# Designing a minibinder against the ferric uptake regulation protein

An arginine stands on a helix of the bacterial ferric uptake regulation protein, with a tyrosine, an aspartate and a pair of prolines nearby. This mix of charge and flat, nonpolar surface is the site for our 86-residue minibinder. All structures and binding outcomes here are computed predictions, and none comes from an experiment.

Target sequence: MSARALPYRPHNHDACVRQALADARTICQQQNARLTPTRERVLELIWQSHKPLGAYDVLAELTSEGHNAAPPTVYRALDFLQQQGLVHRIASLNAFTGCAHAGEHHTGMFLICRACGNVLELTNTSVSTAILNAAGAEAFRTETVTLEVAGLCPGCQTEQHHE

Starting binder: MSKIEELVEKASKELGISPQEILNEPGIDHFYIVLETPEYADPNIDDADKVFPLLFFEKDPETGKITATEYFYDGEDYEELDSIEL

That arginine is the target's R76. At the start, binder residues Y32, F52 and Y78 lie against it, while the binder's F56 covers the target's P71, P72 and Y75. Each mutant is built on the best design so far and compared with it.

## K59R

For K59R, predicted binding to the target is about the same. Neither lysine nor arginine makes a lasting target contact from this spot on the binder's second strand, and the charge is conserved. The starting design stays.

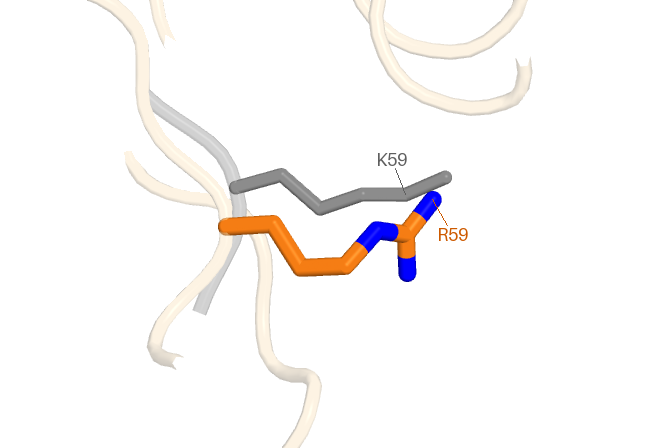
K59R with no target residue close enough to draw; close-ups show the old side chain in gray, the new in orange and target residues in blue. Throughout, dashed lines are the polar contacts of just the one model drawn; only those that persist from model to model count as bonds in the text.

## F56M

The modelled interaction between the target and the F56M mutant suffers badly. Phenylalanine on the binder's second strand rests against the target's P71, P72 and Y75, whereas with methionine no reliable binding pose emerges. Its flexible, unbranched chain may fit this patch poorly. F56 stays.

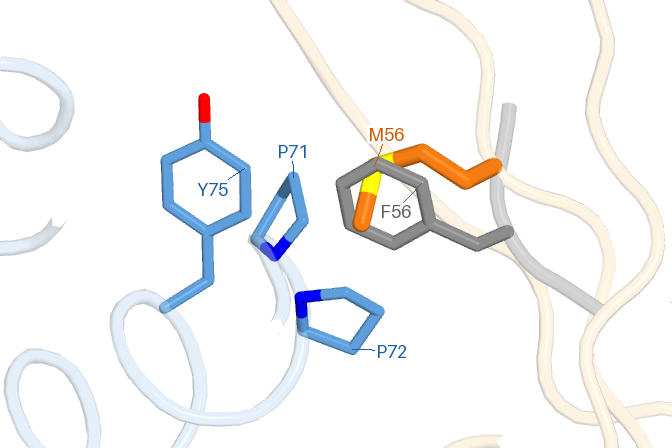
F56M beside target P71, P72 and Y75.

## E25K, D29N and F56L

Together, E25K, D29N and F56L appear to improve predicted binding. Binder position 25, in the second helix, makes no steady contact before or after. In a loop, D29 hydrogen-bonds to the target's N94, which N29 only grazes.

L56 keeps the contact with target Y75 but leaves the prolines. Meanwhile the binder's L54 settles against P72, Y32 against Y75, and E58 gains a hydrogen bond to Y75, although Y71 loses target A70. Position 56 thus need not be aromatic here, but no single replacement can take the credit. All three are carried forward.

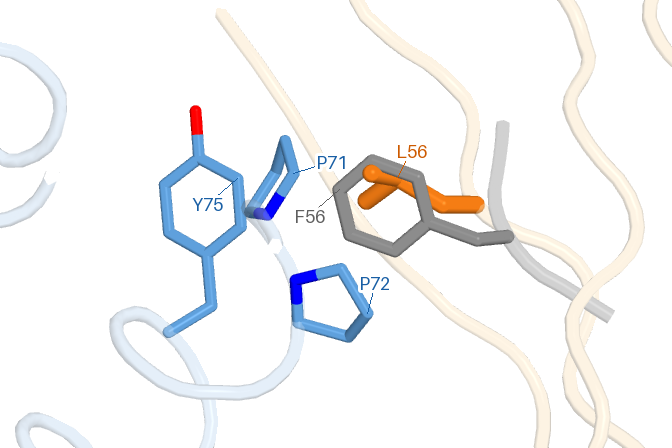
F56L beside target P71, P72 and Y75.

## D46E

D46E probably impairs binding, by the model's estimate. The binder's loop aspartate forms a salt bridge with target R34, while glutamate makes only a backbone hydrogen bond there. Binder N29 gains packing against target N94, but A48 loses its contact with R34 and D77 its hydrogen bond to target N68. The extra methylene may carry the charge out of position, so D46 is kept.

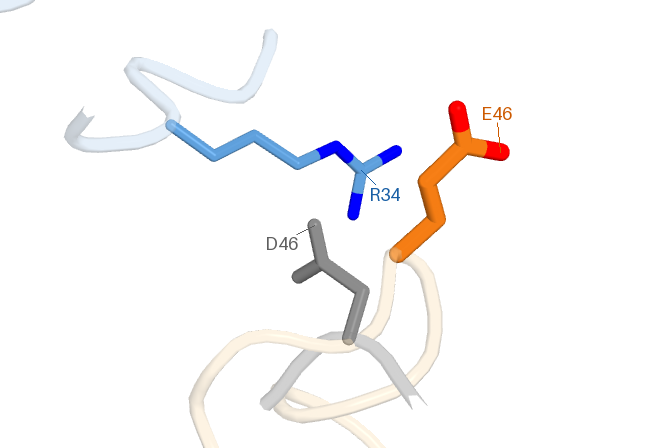
D46E beside target R34.

## Y78L

The model suggests that Y78L leaves affinity far lower than before. Y78, on the binder's fourth strand, lies across target P72, T73 and R76 and hydrogen-bonds to the arginine. With leucine, the binder cannot be placed with confidence. Leucine lacks both the broad ring and the hydroxyl, and either loss could matter. Y78 stays.

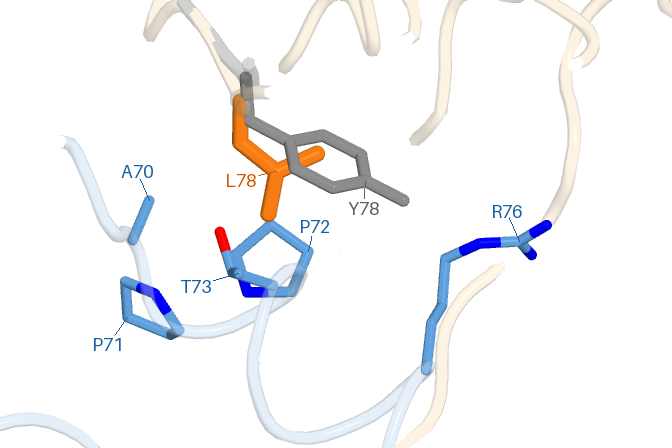
Y78L overlaid on the earlier design's pose, with target A70, P71, P72, T73 and R76.

## Y71N, D77W and Y78I

For Y71N, D77W and Y78I combined, predicted binding is much lower. Beforehand, Y71 on the binder's third strand touches target P72, the loop residue D77 hydrogen-bonds to target N68, and Y78 spans P72, T73 and R76. The mutant has no dependable pose. Losing Y78 could be enough, judging by Y78L, but the effects cannot be separated. None is kept.

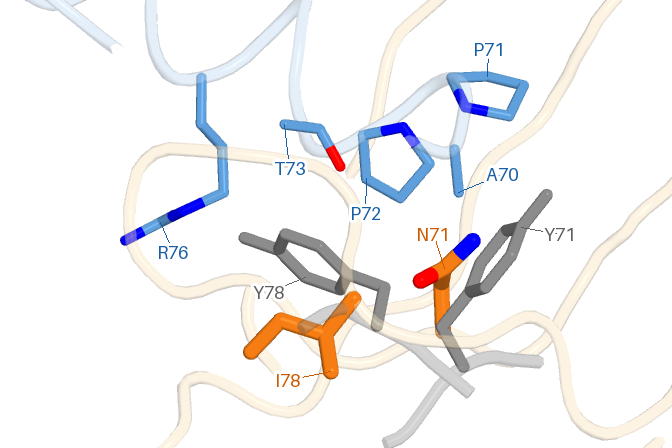
Y78I and Y71N overlaid on the earlier design's pose, with target A70, P71, P72, T73 and R76.

## P53Y

The computed interaction between the target and the P53Y mutant benefits. Neither residue at this second-strand position holds a target contact, so the effect seems indirect. Binder D47 gains a salt bridge with target R76, and N29 and D46 pack against N94 and R34 respectively. The binder's A48 leaves R34, and Y78 stops packing against R76.

Proline lacks the backbone NH used in strand pairing, so replacing it may let the sheet and nearby loop settle differently. Y53 joins the best design so far.

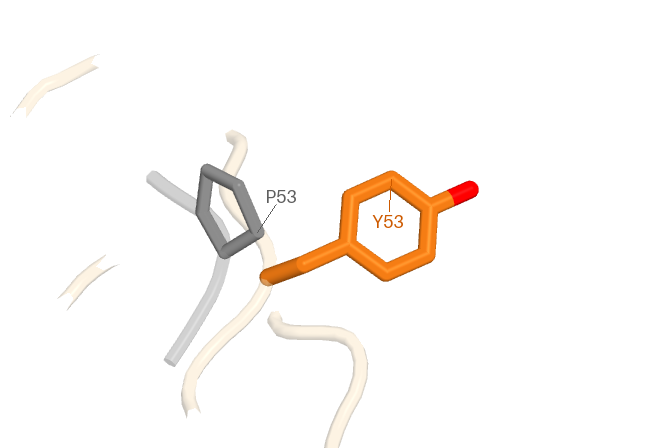
P53Y, with no target residue close enough to draw.

## Y71K

Y71K appears to impair binding severely in the prediction. The binder's tyrosine sits against target P72, and lysine yields no trustworthy pose. Aromatic rings pack well on proline, and a flexible, charged chain is probably a poor substitute. Y71 is retained.

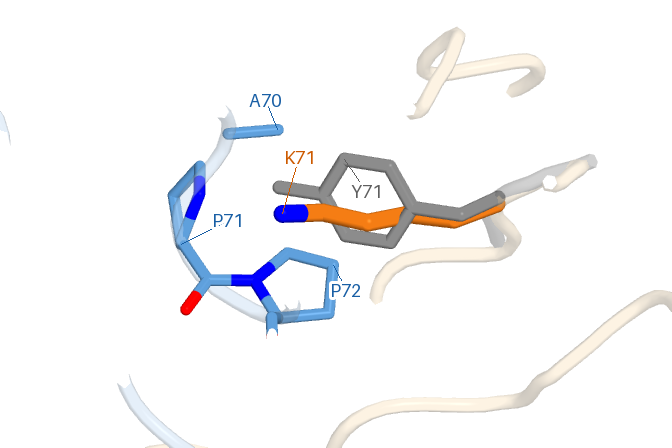
Y71K overlaid on the earlier design's pose, with target A70, P71 and P72.

## Y32H

Y32H probably weakens the modelled binding. From the binder's first strand, Y32 packs against target R76 and D79 and hydrogen-bonds to D79. Histidine makes only a hydrogen bond to R76, and the salt bridge from binder D47 to R76 disappears. The smaller ring seems unable to span both target residues, so Y32 stays.

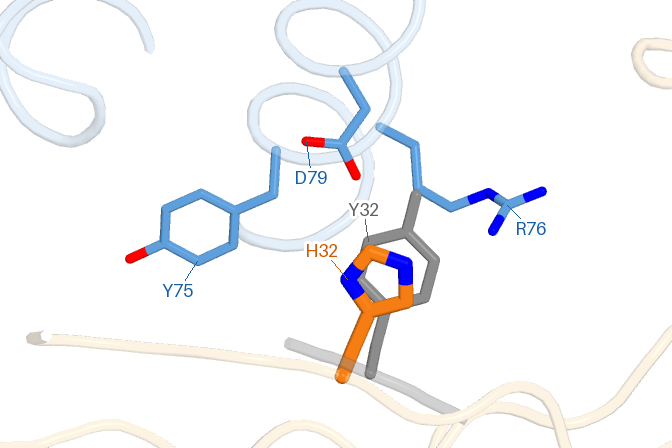
Y32H beside target Y75, R76 and D79.

## P43K, E58P and Y71L

The model suggests that P43K, E58P and Y71L together leave affinity far lower. In a binder loop, P43 rests on target D79 and F80 and makes a backbone hydrogen bond to R39. E58, on the second strand, packs against and hydrogen-bonds to the target's Y56 and Y75, while Y71 touches P72.

No convincing pose remains. Proline cannot reproduce glutamate's side-chain bonds and may distort the strand, though any of the replacements could be responsible. All are dropped.

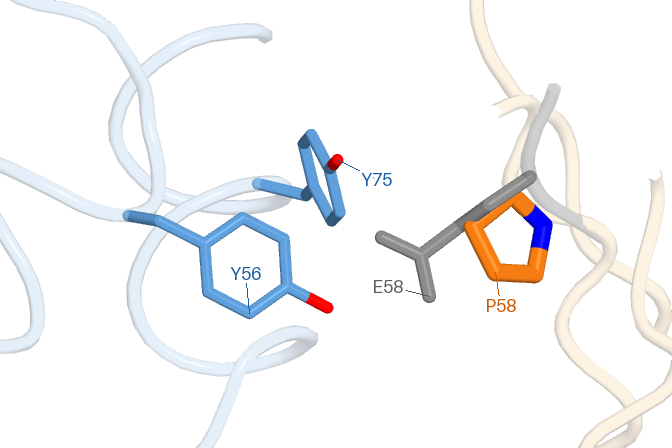
E58P overlaid on the earlier design's pose, with target Y56 and Y75.

## H30L and Y40D

For H30L with Y40D, predicted binding is lower. On the binder's first strand, leucine touches target Y75 just as histidine does. In the loop, however, D40 loses the backbone hydrogen bond that Y40 makes to target R76. Binder N29 also stops packing against N94, and E58 against the target's Y56 and Y75. The pair may shift the binder slightly, but the blame cannot be divided. Neither is kept.

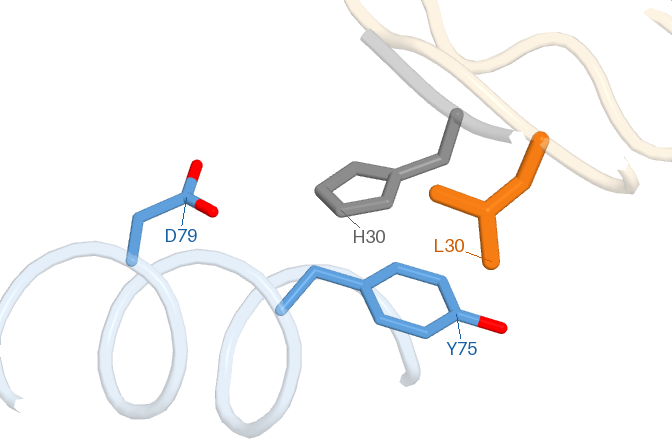
H30L beside target Y75 and D79.

## L56I, D77Y and Y78L

The predicted interaction between the target and the L56I, D77Y and Y78L mutant suffers greatly. The original binder residues meet target Y75 (L56), N68 (D77), and P72, T73 and R76 (Y78); the mutant finds no reliable pose. Y78L is already very costly alone, so we learn little about its companions. The best design so far stands.

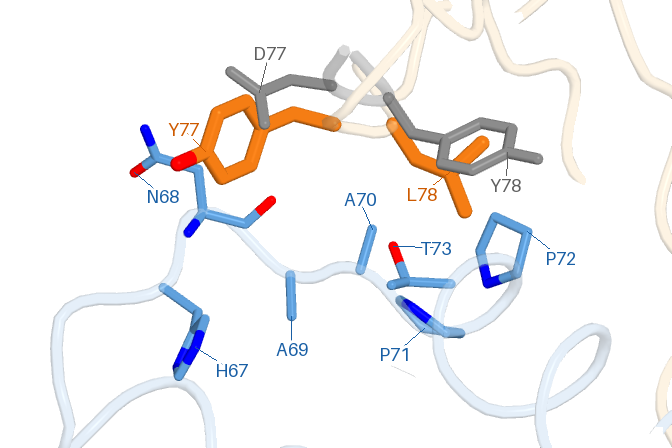
Y78L and D77Y overlaid on the earlier design's pose, with target H67, N68, A69, A70, P71, P72 and T73.

## I45R

I45R appears to impair computed binding. The binder's I45 makes a backbone hydrogen bond to target R39, whereas R45 holds no steady contact. Binder Y78 regains packing against R76, but N29 loses its packing against N94. A positive charge near the target's arginines may displace the loop, which shows how a side chain could disturb a backbone contact. I45 stays.

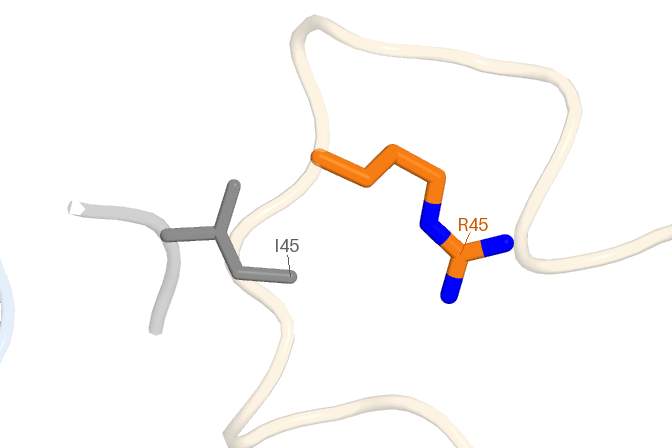
I45R, with the old binder overlaid on the new pose and no target residue close enough to draw.

## H30F

H30F probably reduces binding, according to the calculation. Both rings pack against target Y75, but the mutant loses the salt bridge between binder D47 and target R76. The local contacts do not explain this. Histidine's polarity may suit a position near target D79, which would also fit the mutant containing H30L. H30 is kept.

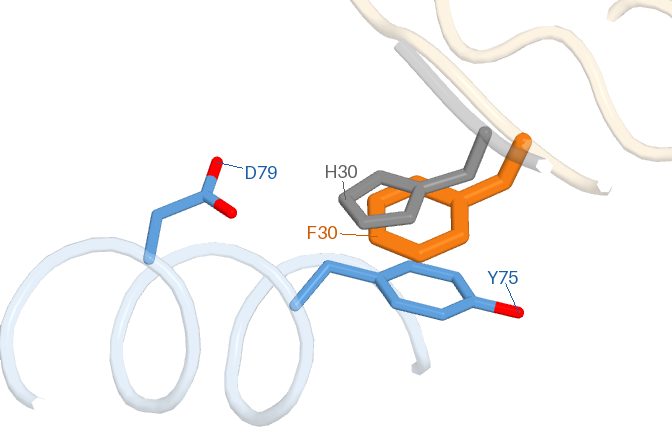
H30F beside target Y75 and D79.

## Y32Q, N44F and D46R

The model suggests that Y32Q, N44F and D46R leave affinity much lower than before. Binder Y32 engages target R76 and D79, the loop residue N44 hydrogen-bonds to Q83 and Q84, and D46 pairs with R34. The mutant cannot be positioned confidently. It removes a ring, removes a hydrogen-bonding amide and puts a positive charge opposite an arginine, all plausible causes. None is carried forward.

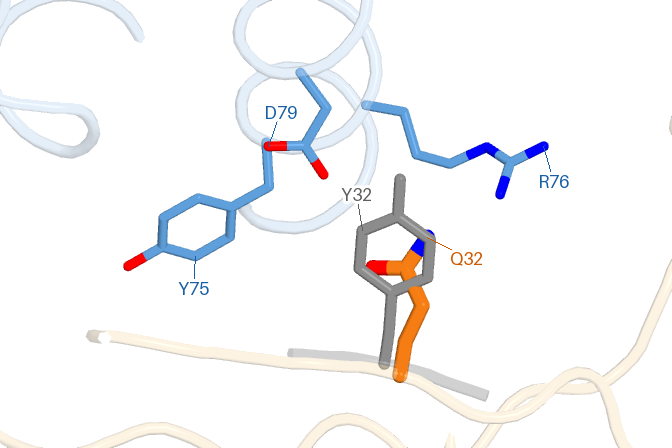
Y32Q overlaid on the earlier design's pose, with target Y75, R76 and D79.

## P26L and V34N

For P26L with V34N, predicted binding is higher. Binder position 26, in the second helix, has no steady target contact either way. The loop residue V34 only brushes target R76, and N34 makes no lasting contact.

Elsewhere, binder A41 gains a backbone hydrogen bond to R76, while D46 stops packing against R34 and L54 leaves P72. A small loop rearrangement may be responsible, though we cannot say which replacement drives it. Both are kept.

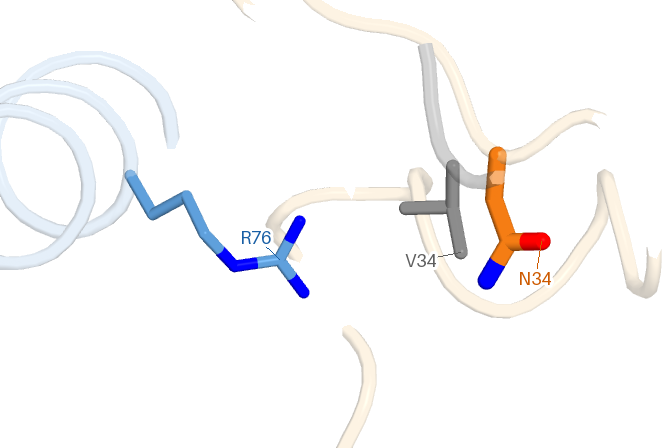
V34N beside target R76.

## What this target wants

The best design overall carries E25K, P26L, D29N, V34N, P53Y and F56L. Its modelled interface is confident, and it is predicted to bind far better than the starting design.

Final binder: MSKIEELVEKASKELGISPQEILNKLGINHFYINLETPEYADPNIDDADKVFYLLLFEKDPETGKITATEYFYDGEDYEELDSIEL

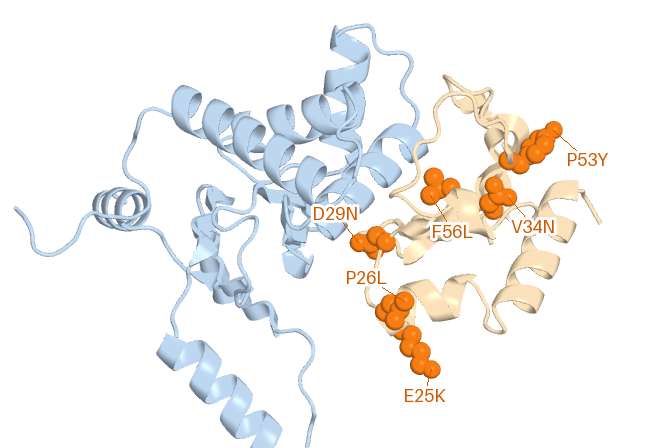
The final complex, with the target in pale blue, the binder in pale orange and side chains that differ from the start as orange spheres.

The predictions favor tyrosines on the binder's strands: Y32 against target Y75, R76 and D79, Y71 against P72, and Y78 across P72, T73 and R76. Beside target Y75, they favor histidine at binder position 30, which in the final design also hydrogen-bonds to D79, and leucine or phenylalanine at 56. Binder E58 supplies hydrogen bonds to the target's Y56 and Y75.

The binder's loop from Y40 to D47 carries much of the polar interface. Its backbone bonds to target R39 and R76, N44 meets Q83 and Q84, and the short acidic side chains of D46 and D47 pair with R34 and R76 respectively.

The predictions argue against replacing those three tyrosines, using methionine at 56, making position 30 purely hydrophobic, lengthening D46 or putting arginine at 45. They favor preserving these contacts while exploring supporting positions, such as 53, that need not touch the target at all.